The starting design is a minibinder of 86 residues, with two of its helices and the loops near a short strand facing the target, a DUF1554 domain-containing protein from Spirochaetia. Every structure and binding outcome here comes from prediction, with nothing measured.

Target: MFVTSSNATLTGGISALDSQCSSDSNKPSGGGTYKAMVADGTNRIACTTANCSGGTGEHTDWVLKPSKTYQRSDGTTIGTTTANGVFSFPLTAAISTTVVGTNSTVTGLNNDWTSSANDCSNFSSAGANTSNGLHDSTSNNLLTVGSSGCGNTMKIICVEQ

Starting binder: MIIMTLEEIKEEIRELLEEIKEERGFSEEELEEYFKEFIEEFKKEMKEDGNLDPDGIVYINYGDDTEENRKLLRERYKRVLKEWVQ

Computed backbone of the complex, before any changes:
């Protein structure tokens, strides 16, 4: 997993966010395809109930695999997903090292992996809001600390497929 | 969005450095050096990300501007500063 160097483009749908993950300068060399860890509640869904309590059947085009260990580019273990294909908190390590400046990522998620109503109107409008998380957090603040305007500066969490 | 002036941020960072100084016992001269270096790095990074404007307004994308989120932000920067002063 990595966090983009470039700021998210929040108006081109999930496909634009996935394209940013695949072209970002922080993408590990020799890595596979990367997808954005975001939800719009229709095209990409992690959970329909808190922490996917109904299992992986709750997923729609979800980017995390069940019971899988994810790492930073340097091999630092971030965490192992549950059998339901989401992380439990706290993580073993944050997705990134602590940063002085911008640590916000777009998610479209609630802090229990369910879809937020705030997702830039399915990532189509800069005039809407999105839920946003903190990529240097080990808590469920990774997923959301609230909402932010979709014209504001945020990064993308990218997951190897 | 939390919106603060650079001067408000400097006040908060100085307060946090005073708290850390009490915990670790570094000198007032060291505090001033840590403060100056941290503020220059903060300004550089926030400007590069488009989050510091020429009028000294800082845009902190840390969720809604609520008392809870301002508290979380302060707790985060205390953690950042503890790493900074190592």
């Amino acid at each position: 997993m990595f966090v983009t160097s470039s700021n998210a483009t929040l108006t081109g749908g999930i496909s634009a966010l996935d394209s940013q993950c695949s072209s970002d300068s922080n993408k590990p060399s020799g890595g596979g395809t990367y997808k954005a860890m975001v939800a719009d509640g229709t095209n990409r869904i992690a959970c329909t109930t808190a922490n996917c309590s109904g299992g992986t059947g709750e997923h729609t085009d979800w980017v995390l695999k069940p019971s899988k260990t994810y790492q930073r580019s340097d091999g630092t273990t971030i965490g192992t997903t549950t059998a339901n294909g989401v992380f439990s908190f706290p993580l073993t390590a944050a997705i990134s090292t602590t940063v002085v400046g911008t640590n916000s990522t777009v998610t479209g998620l609630n802090n229990d992996w369910t879809s937020s109503a705030n997702d830039c109107s399915n990532f189509s409008s800069a005039g809407a809001n999105t839920s946003n998380g903190l990529h240097d957090s080990t808590s469920n603040n990774l997923l959301t600390v609230g909402s932010s305007g979709c014209g504001n500066t945020m990064k993308i969490i990218c997951v190897e497929q | 969005m939390i919106i603060m002036t650079l001067e408000e941020i400097k006040e908060e960072i100085r307060e946090l450095l005073e708290e850390i100084k009490e915990e670790r016992g570094f000198s007032e001269e060291e505090l001033e050096e840590y403060f100056k270096e941290f503020i220059e790095e903060f300004k550089k990074e926030m400007k590069e990300d488009g989050n510091l404007d020429p009028d000294g307004i800082v845009y902190i994308n840390y969720g809604d501007d609520t008392e809870e989120n301002r508290k979380l932000l302060r707790e985060r920067y205390k953690r950042v500063l503890k790493e900074w002063v190592q």

The binder's second helix gathers Phe38, Glu41, Phe42 and Glu45 around Val100, on an exposed target loop, while its Asp49 forms a salt bridge with target Lys155. From a binder loop, Asn61 hydrogen-bonds to target Ser104, Asn132, Ser148 and Thr153, and Tyr62 rests against target Leu134. On the third helix, Arg76 pairs with target Asp136. Each mutant is built on the best design so far, the incumbent, and compared with it.

Binder Tyr59, on the strand, makes no lasting contact with the target, while Tyr62 lies against Leu134. Does Tyr59→Phe + Tyr62→Met make the binder stickier?

Prediction: Yes, stickier. Phe59 has no stable contact either, Met62 keeps the one with Leu134, and binder Asn61 gains a backbone hydrogen bond to target Asn132. Flexible methionine may fit against the leucine more easily than a rigid ring, though either mutation could be responsible. Both carry forward.

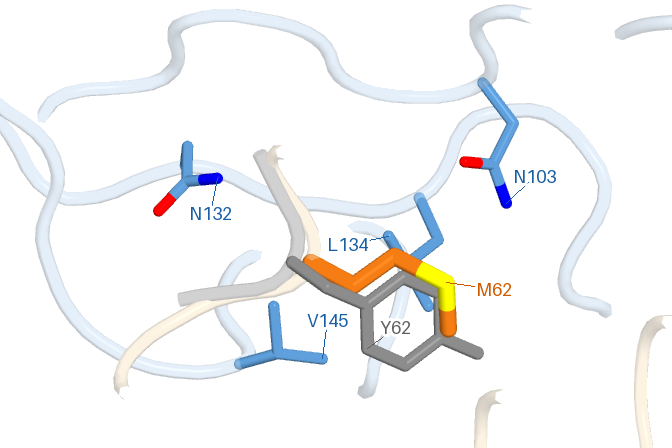
Tyr62→Met near target Asn103, Asn132, Leu134 and Val145, with the old side chain gray, the new one orange and target residues blue. Each close-up shows one of several predicted models, with close polar atoms joined by dashes; the text goes by what most predictions agree on, which may be fewer bonds.

Ile20, in the binder's first helix, does not engage the target, while Phe42 leans on target Val100. Does Ile20→Leu + Phe42→Ala raise binding?

Prediction: It doesn't; binding is about flat. Leu20 stays off the interface and Ala42 still meets Val100. Nearby contacts shuffle: binder Met46 moves from target Gly101 to Thr102, and Asp49 trades Thr102 for Asn7 and Asn103. These shifts may offset the missing ring. The incumbent stays.

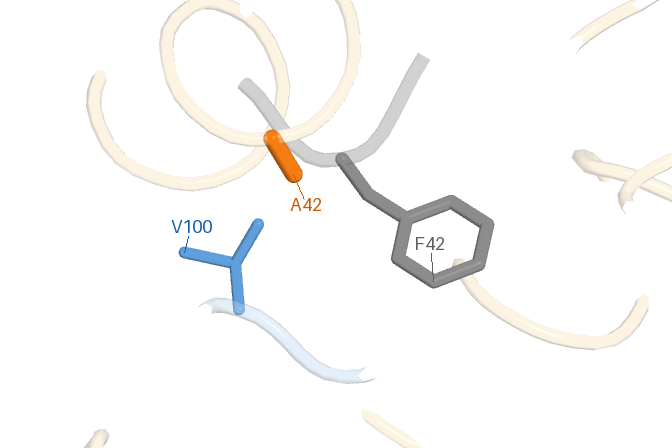
Phe42→Ala beside target Val100.

Neither Glu12 in the binder's first helix nor Glu48 in its second has a regular partner on the target. Is binding stronger or weaker with Glu12→Ile + Glu48→Lys?

Prediction: Stronger. Neither new residue engages the target. Binder Asp49 gains contact with target Thr153, while Asn61 loses its new backbone bond to Asn132. The contacts offer little explanation, so the benefit may come from the binder's own fold or its reduced negative charge. Both mutations are kept.

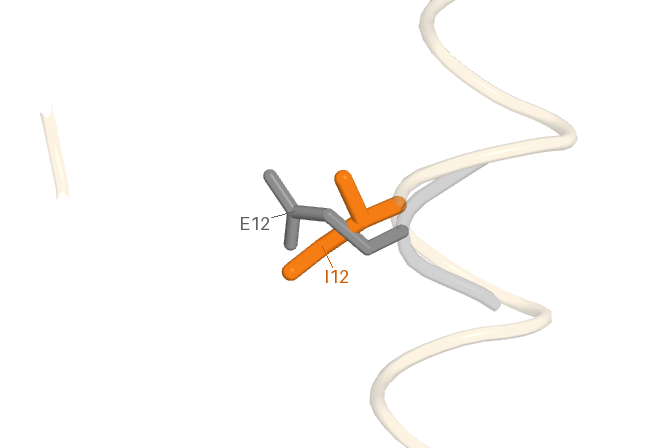
Glu12→Ile, with no target residue close enough to draw.

Ile60, on the binder's strand, only grazes target Asn103. Is Ile60→Phe worth making?

Prediction: Probably, yes; a gain in binding is expected. Phe60 makes no persistent target contact, so the interface does not account for the gain. The larger ring may fill space within the binder and steady the strand. This mutant becomes the incumbent.

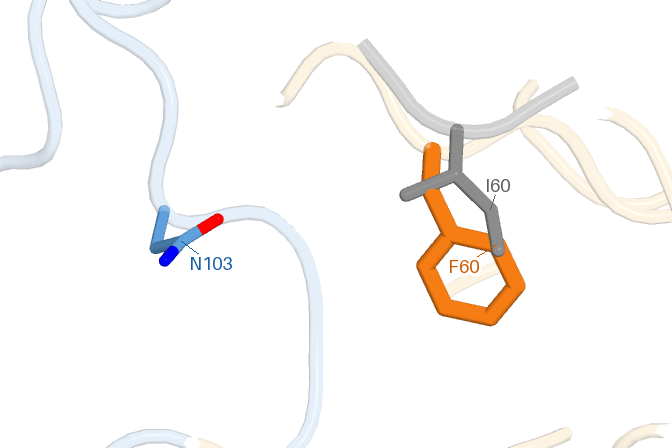
Ile60→Phe near target Asn103.

Binder Phe42 still sits against target Val100. Which label fits Phe42→Ala alone on this incumbent: beneficial, detrimental or neutral?

Prediction: Detrimental, by a wide margin. Ala42 hardly reaches Val100, and new contacts from binder Met46 and Phe60 to target Thr102 do not make up for it. Removing the ring may leave a hollow beside the valine. The same mutation was tolerated alongside Ile20→Leu in an earlier design, so its cost seems to depend on the surrounding residues. Phe42 stays.

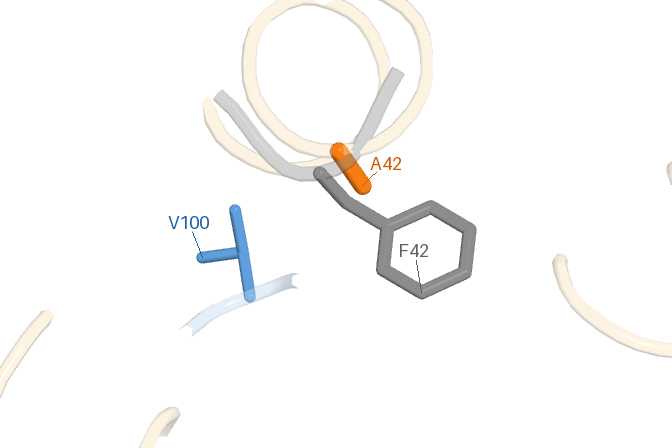
Phe42→Ala on its own, next to target Val100.

Binder Asn61 lies in a hydrogen-bond network with target Ser104, Asn132, Ser148 and Thr153, and Val80 in the third helix touches Thr98 and Val100. Does Asn61→Asp + Val80→Ala gain or lose affinity?

Prediction: It gains affinity. Asp61 keeps only the backbone bond to Ser104 and the bond to Ser148, and Ala80 just brushes Val99. However, binder Arg76 and Tyr77 now close against Val99, and Phe59 forms a backbone hydrogen bond with Asn103. A smaller residue at 80 may let the helix settle closer, and aspartate is a good acceptor for a serine hydroxyl. Their contributions cannot be separated, and both carry forward.

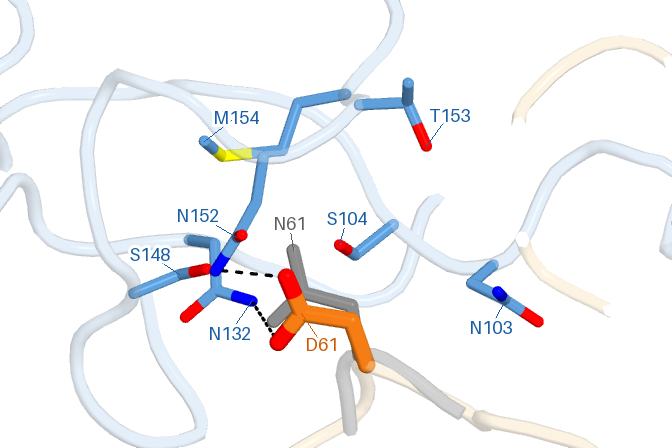
Asn61→Asp among target Asn103, Ser104, Asn132, Ser148, Asn152, Thr153 and Met154.

Binder Arg76 lies against target Val99, hydrogen-bonds to the backbone of Asn103 and forms a salt bridge with Asp136. Does Arg76→Leu make the binder stickier?

Prediction: No, far less sticky. The binder can no longer be placed reliably on the target. Leucine offers a hydrophobic surface but has neither the charge nor the hydrogen-bond donors of arginine, which probably anchor this helix. The incumbent stands.

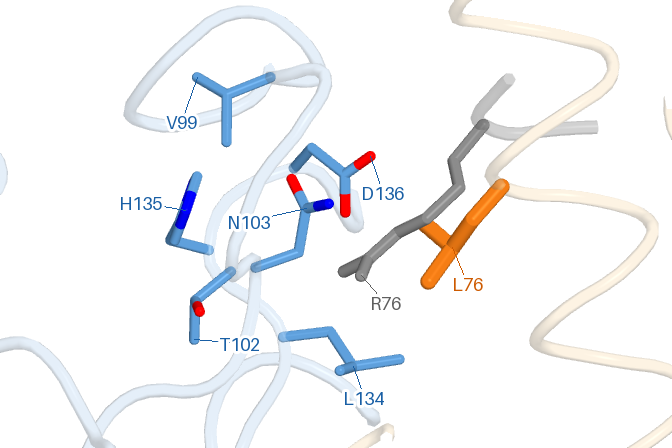
Arg76→Leu with target Val99, Thr102, Asn103, Leu134, His135 and Asp136.

Leu72, also in the binder's third helix, makes only glancing contact with target Leu134 and Asn141. Does Leu72→Tyr raise binding?

Prediction: It doesn't; it lowers it. Tyr72 presses against Leu134 and hydrogen-bonds to Asp136, and binder Asp61 gains a backbone bond to Asn132. But the bonds from binder Asn51 to Thr153 and from Phe59 to Asn103 disappear. The ring may earn its contacts by nudging the rest of the binder out of position, and Leu72 is retained.

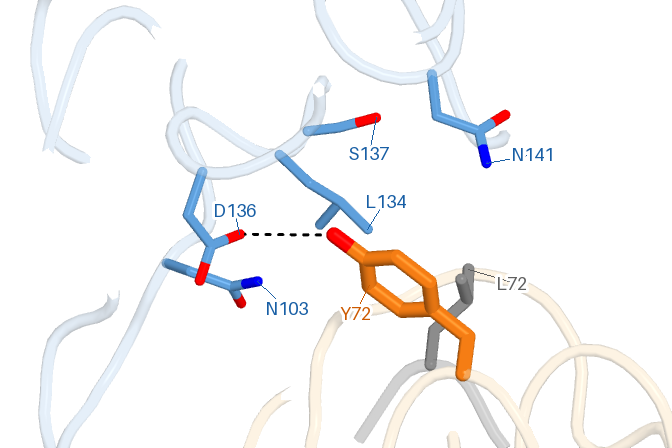
Leu72→Tyr near target Asn103, Leu134, Asp136, Ser137 and Asn141.

Binder Phe42 now only skims target Val100, while Met62 rests on Leu134. Is Phe42→Leu + Met62→Tyr stronger or weaker?

Prediction: Much weaker. Leu42 lightly touches Val100 and Gly101, and Tyr62 meets both Thr102 and Leu134. Binder Met46 and Asn51 also pick up Thr102, but Phe38 loses Val100, Asp49 loses Thr153, and the Phe59 backbone bond to Asn103 goes. The interface seems to shift into a poorer fit, for which either mutation could be to blame. Neither is kept.

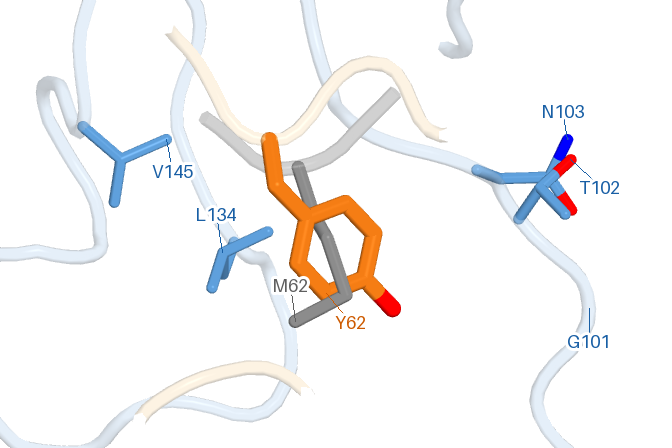
Met62→Tyr with target Gly101, Thr102, Asn103, Leu134 and Val145.

Binder Ala80 is only just within reach of target Val99. Is Ala80→Tyr worth making?

Prediction: Probably not; binding is expected to fall. Tyr80 spreads across Thr98, Val99 and Val100 and hydrogen-bonds to the backbone of both valines. Those richer contacts do not explain a loss, though fitting a large ring between helix and loop may introduce strain. Alanine stays.

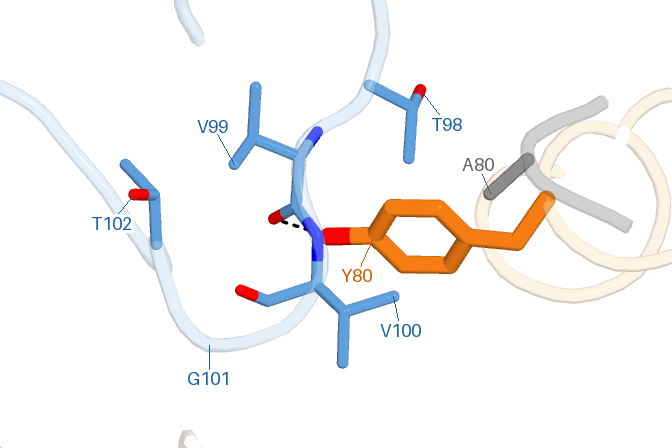
Ala80→Tyr along the target loop from Thr98 to Thr102.

Binder Arg79 forms its own salt bridge with target Asp136, next to Ala80 and its light touch on Val99. Is Arg79→His + Ala80→Gly beneficial, detrimental or neutral?

Prediction: Strongly detrimental. His79 has no dependable target contact, Gly80 remains marginally near Val99, and binder Glu41 regains Val100. Histidine is shorter than arginine and mostly uncharged, while glycine tends to loosen a helix, so both could contribute. The incumbent is unchanged.

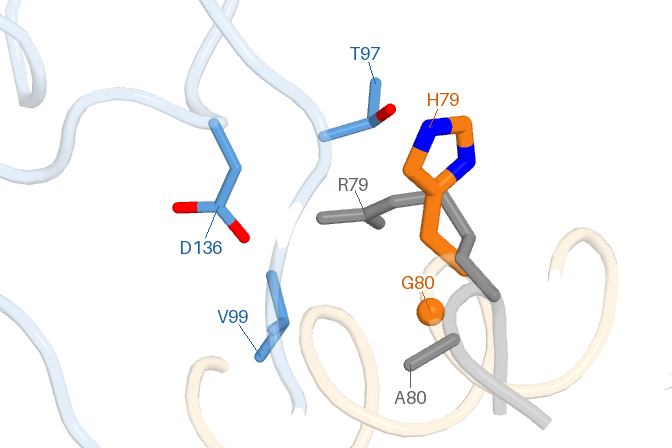
Arg79→His + Ala80→Gly near target Thr97, Val99 and Asp136.

Asn51, in a binder loop, hydrogen-bonds to target Thr153, and Phe60 sits at the edge of contact with Asn103. Does Asn51→Arg + Phe60→Tyr gain or lose affinity?

Prediction: It loses a great deal. Arg51 lies against Asn103 and Thr153 without the hydrogen bond, and Tyr60 skims Gly101 through Asn103. Binder Asp61 adds contacts, but Glu45 leaves Val100, and the bonds from Asp49 to Asn7 and from Phe59 to Asn103 break. The extra bulk may crowd the target loop. Both mutations are dropped.

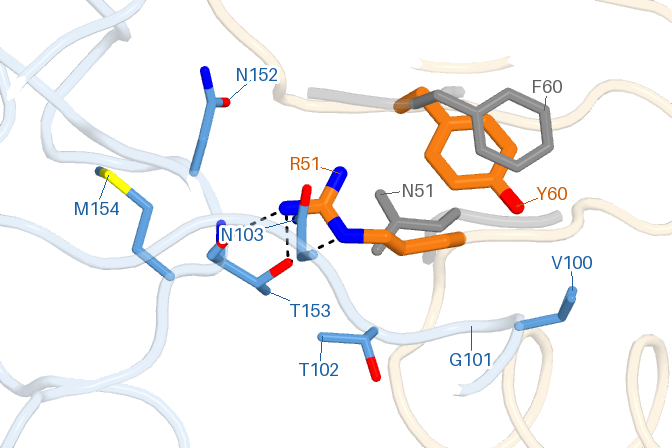
Asn51→Arg + Phe60→Tyr beside target Val100 to Asn103 and Asn152 to Met154.

Gly63, in a binder loop, brushes target Val145, and Glu83 in the third helix hydrogen-bonds to Thr97. Does Gly63→Ile + Glu83→Thr make the binder stickier?

Prediction: No, much less sticky. No trustworthy arrangement of the complex emerges. Isoleucine may lack the room or backbone freedom that glycine has, and threonine may be too short to reach Thr97. Either could be the cause, and the incumbent remains.

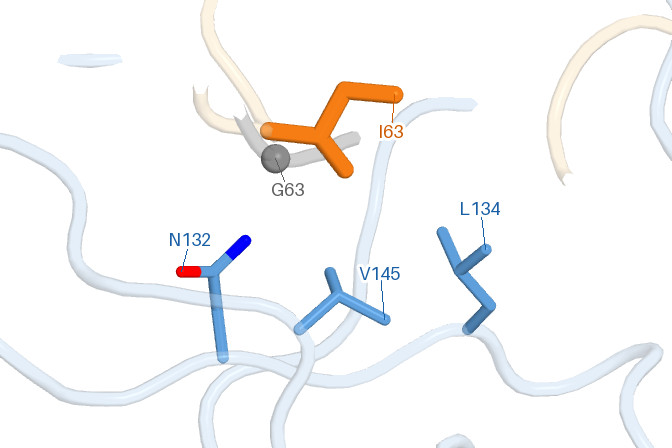
Gly63→Ile near target Asn132, Leu134 and Val145.

The binder's Met1 makes faint contact with target Asn152, while Tyr77 sits against Val99. Does Met1→Thr + Tyr77→Val raise binding?

Prediction: It doesn't; it lowers it sharply. Thr1 keeps the faint contact, but Val77 falls away from the target, and binder Asp49 loses its bond to Asn7. Uncovering Val99 is the likelier cause, although the pair does not isolate it. Neither mutation carries forward.

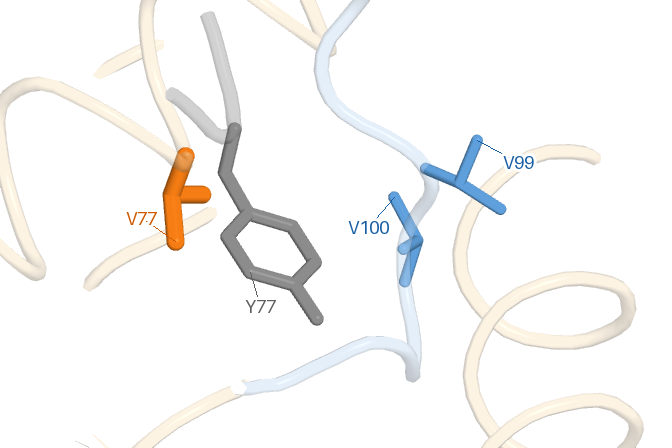
Tyr77→Val near target Val99 and Val100.

Binder Glu45 lies alongside target Val100, and Arg79 pairs with Asp136. Is Glu45→Ala + Arg79→Tyr stronger or weaker?

Prediction: Weaker. Ala45 still meets Val100, but Tyr79 touches Thr97 in place of the salt bridge, and binder Tyr77 loses Val99. Both mutants that replace Arg79 fare worse, which suggests its charge matters, though each carries another mutation. The incumbent holds.

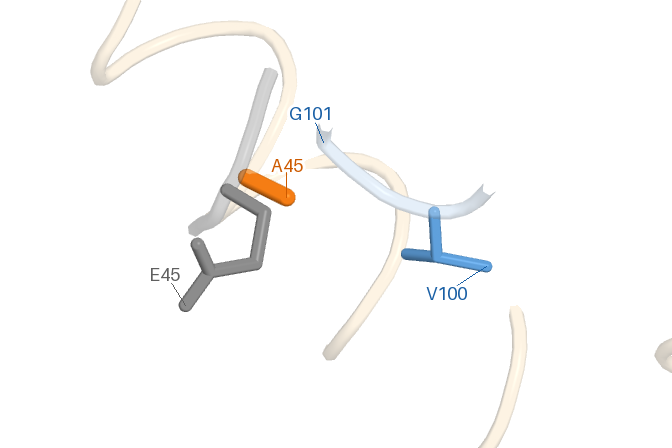
Glu45→Ala beside target Val100 and Gly101.

Binder Met1 grazes target Asn152, and Met62 contacts Leu134. Is Met1→Leu + Met62→Tyr worth making?

Prediction: Probably not; binding is expected to fall steeply. Leu1 drifts off the target, while Tyr62 touches Asn103 as well as Leu134. Methionine beats tyrosine at 62 in every comparison, hinting that the ring fits poorly here, but the swap is never made alone. Both methionines stay.

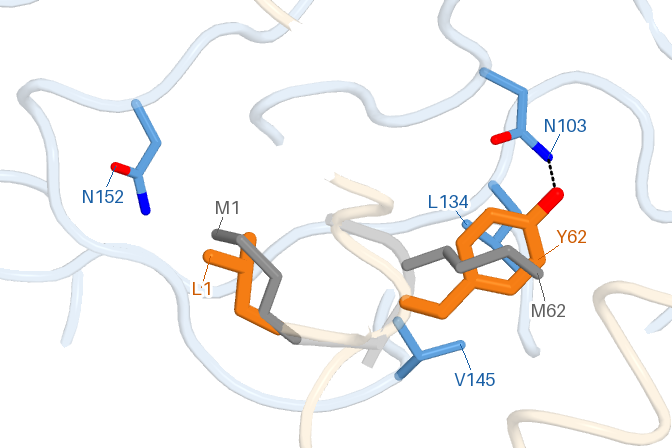
Met1→Leu + Met62→Tyr with target Asn103, Leu134, Val145 and Asn152.

Binder Phe42 lightly touches target Val100, and Arg76 ties together Val99, Asn103 and Asp136. Is Phe42→Tyr + Arg76→Phe beneficial, detrimental or neutral?

Prediction: Severely detrimental. The model finds no convincing way to dock the binder. Phenylalanine, like leucine, cannot supply the salt bridge or the side-chain hydrogen bond at 76, which may be enough to explain the result. The effect of Tyr42 remains unknown, and the mutant is set aside.

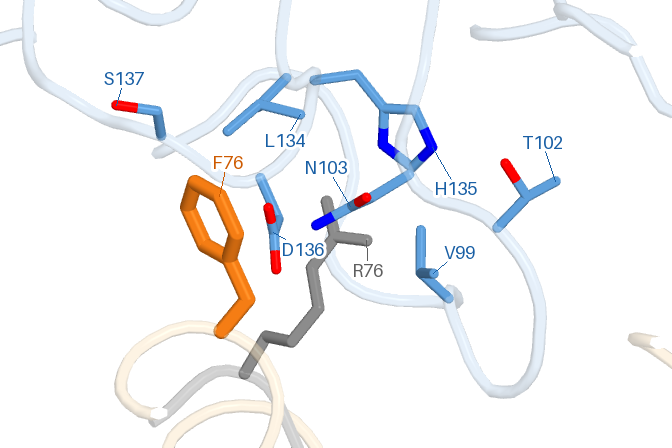
Arg76→Phe among target Val99, Thr102, Asn103, Leu134, His135, Asp136 and Ser137.

The best design overall carries Glu12→Ile + Glu48→Lys + Tyr59→Phe + Ile60→Phe + Asn61→Asp + Tyr62→Met + Val80→Ala. It is predicted to bind far better than the starting design, with a confidently modelled interface.

Final binder: MIIMTLEEIKEIIRELLEEIKEERGFSEEELEEYFKEFIEEFKKEMKKDGNLDPDGIVFFDMGDDTEENRKLLRERYKRALKEWVQ

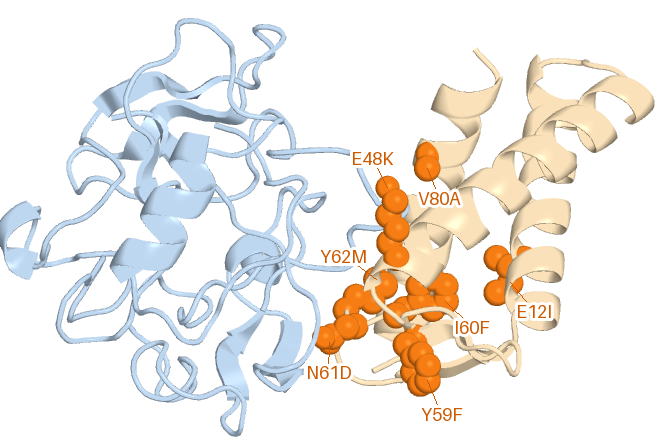
The final complex, with the target pale blue, the binder pale orange and side chains that differ from the start as orange spheres.

Against this target, the predictions favor positive charge facing Asp136, above all from binder Arg76 and probably from Arg79 too. They favor nonpolar cover for the exposed Val99 and Val100, supplied by binder Tyr77, Phe38 and the stem of Glu45, with Phe42 kept close by and a small alanine at 80. Target Leu134 appears best served by a flexible methionine at 62.

Around those patches, the favored design uses short polar side chains: Asp49 for target Asn7 and Lys155, Asn51 for Thr153, and Asp61 for Ser148. Glu83 reaches Thr97, while the backbone at 59 and 61 bonds to Asn103 and Ser104. Phenylalanine at 60 helps despite hardly meeting the target.

The predictions argue against hydrophobic replacements for Arg76 and against tyrosine at 72 or 80, where added contacts come with weaker modelled binding. More tentatively, they disfavor extra bulk at 51, 62 and 63.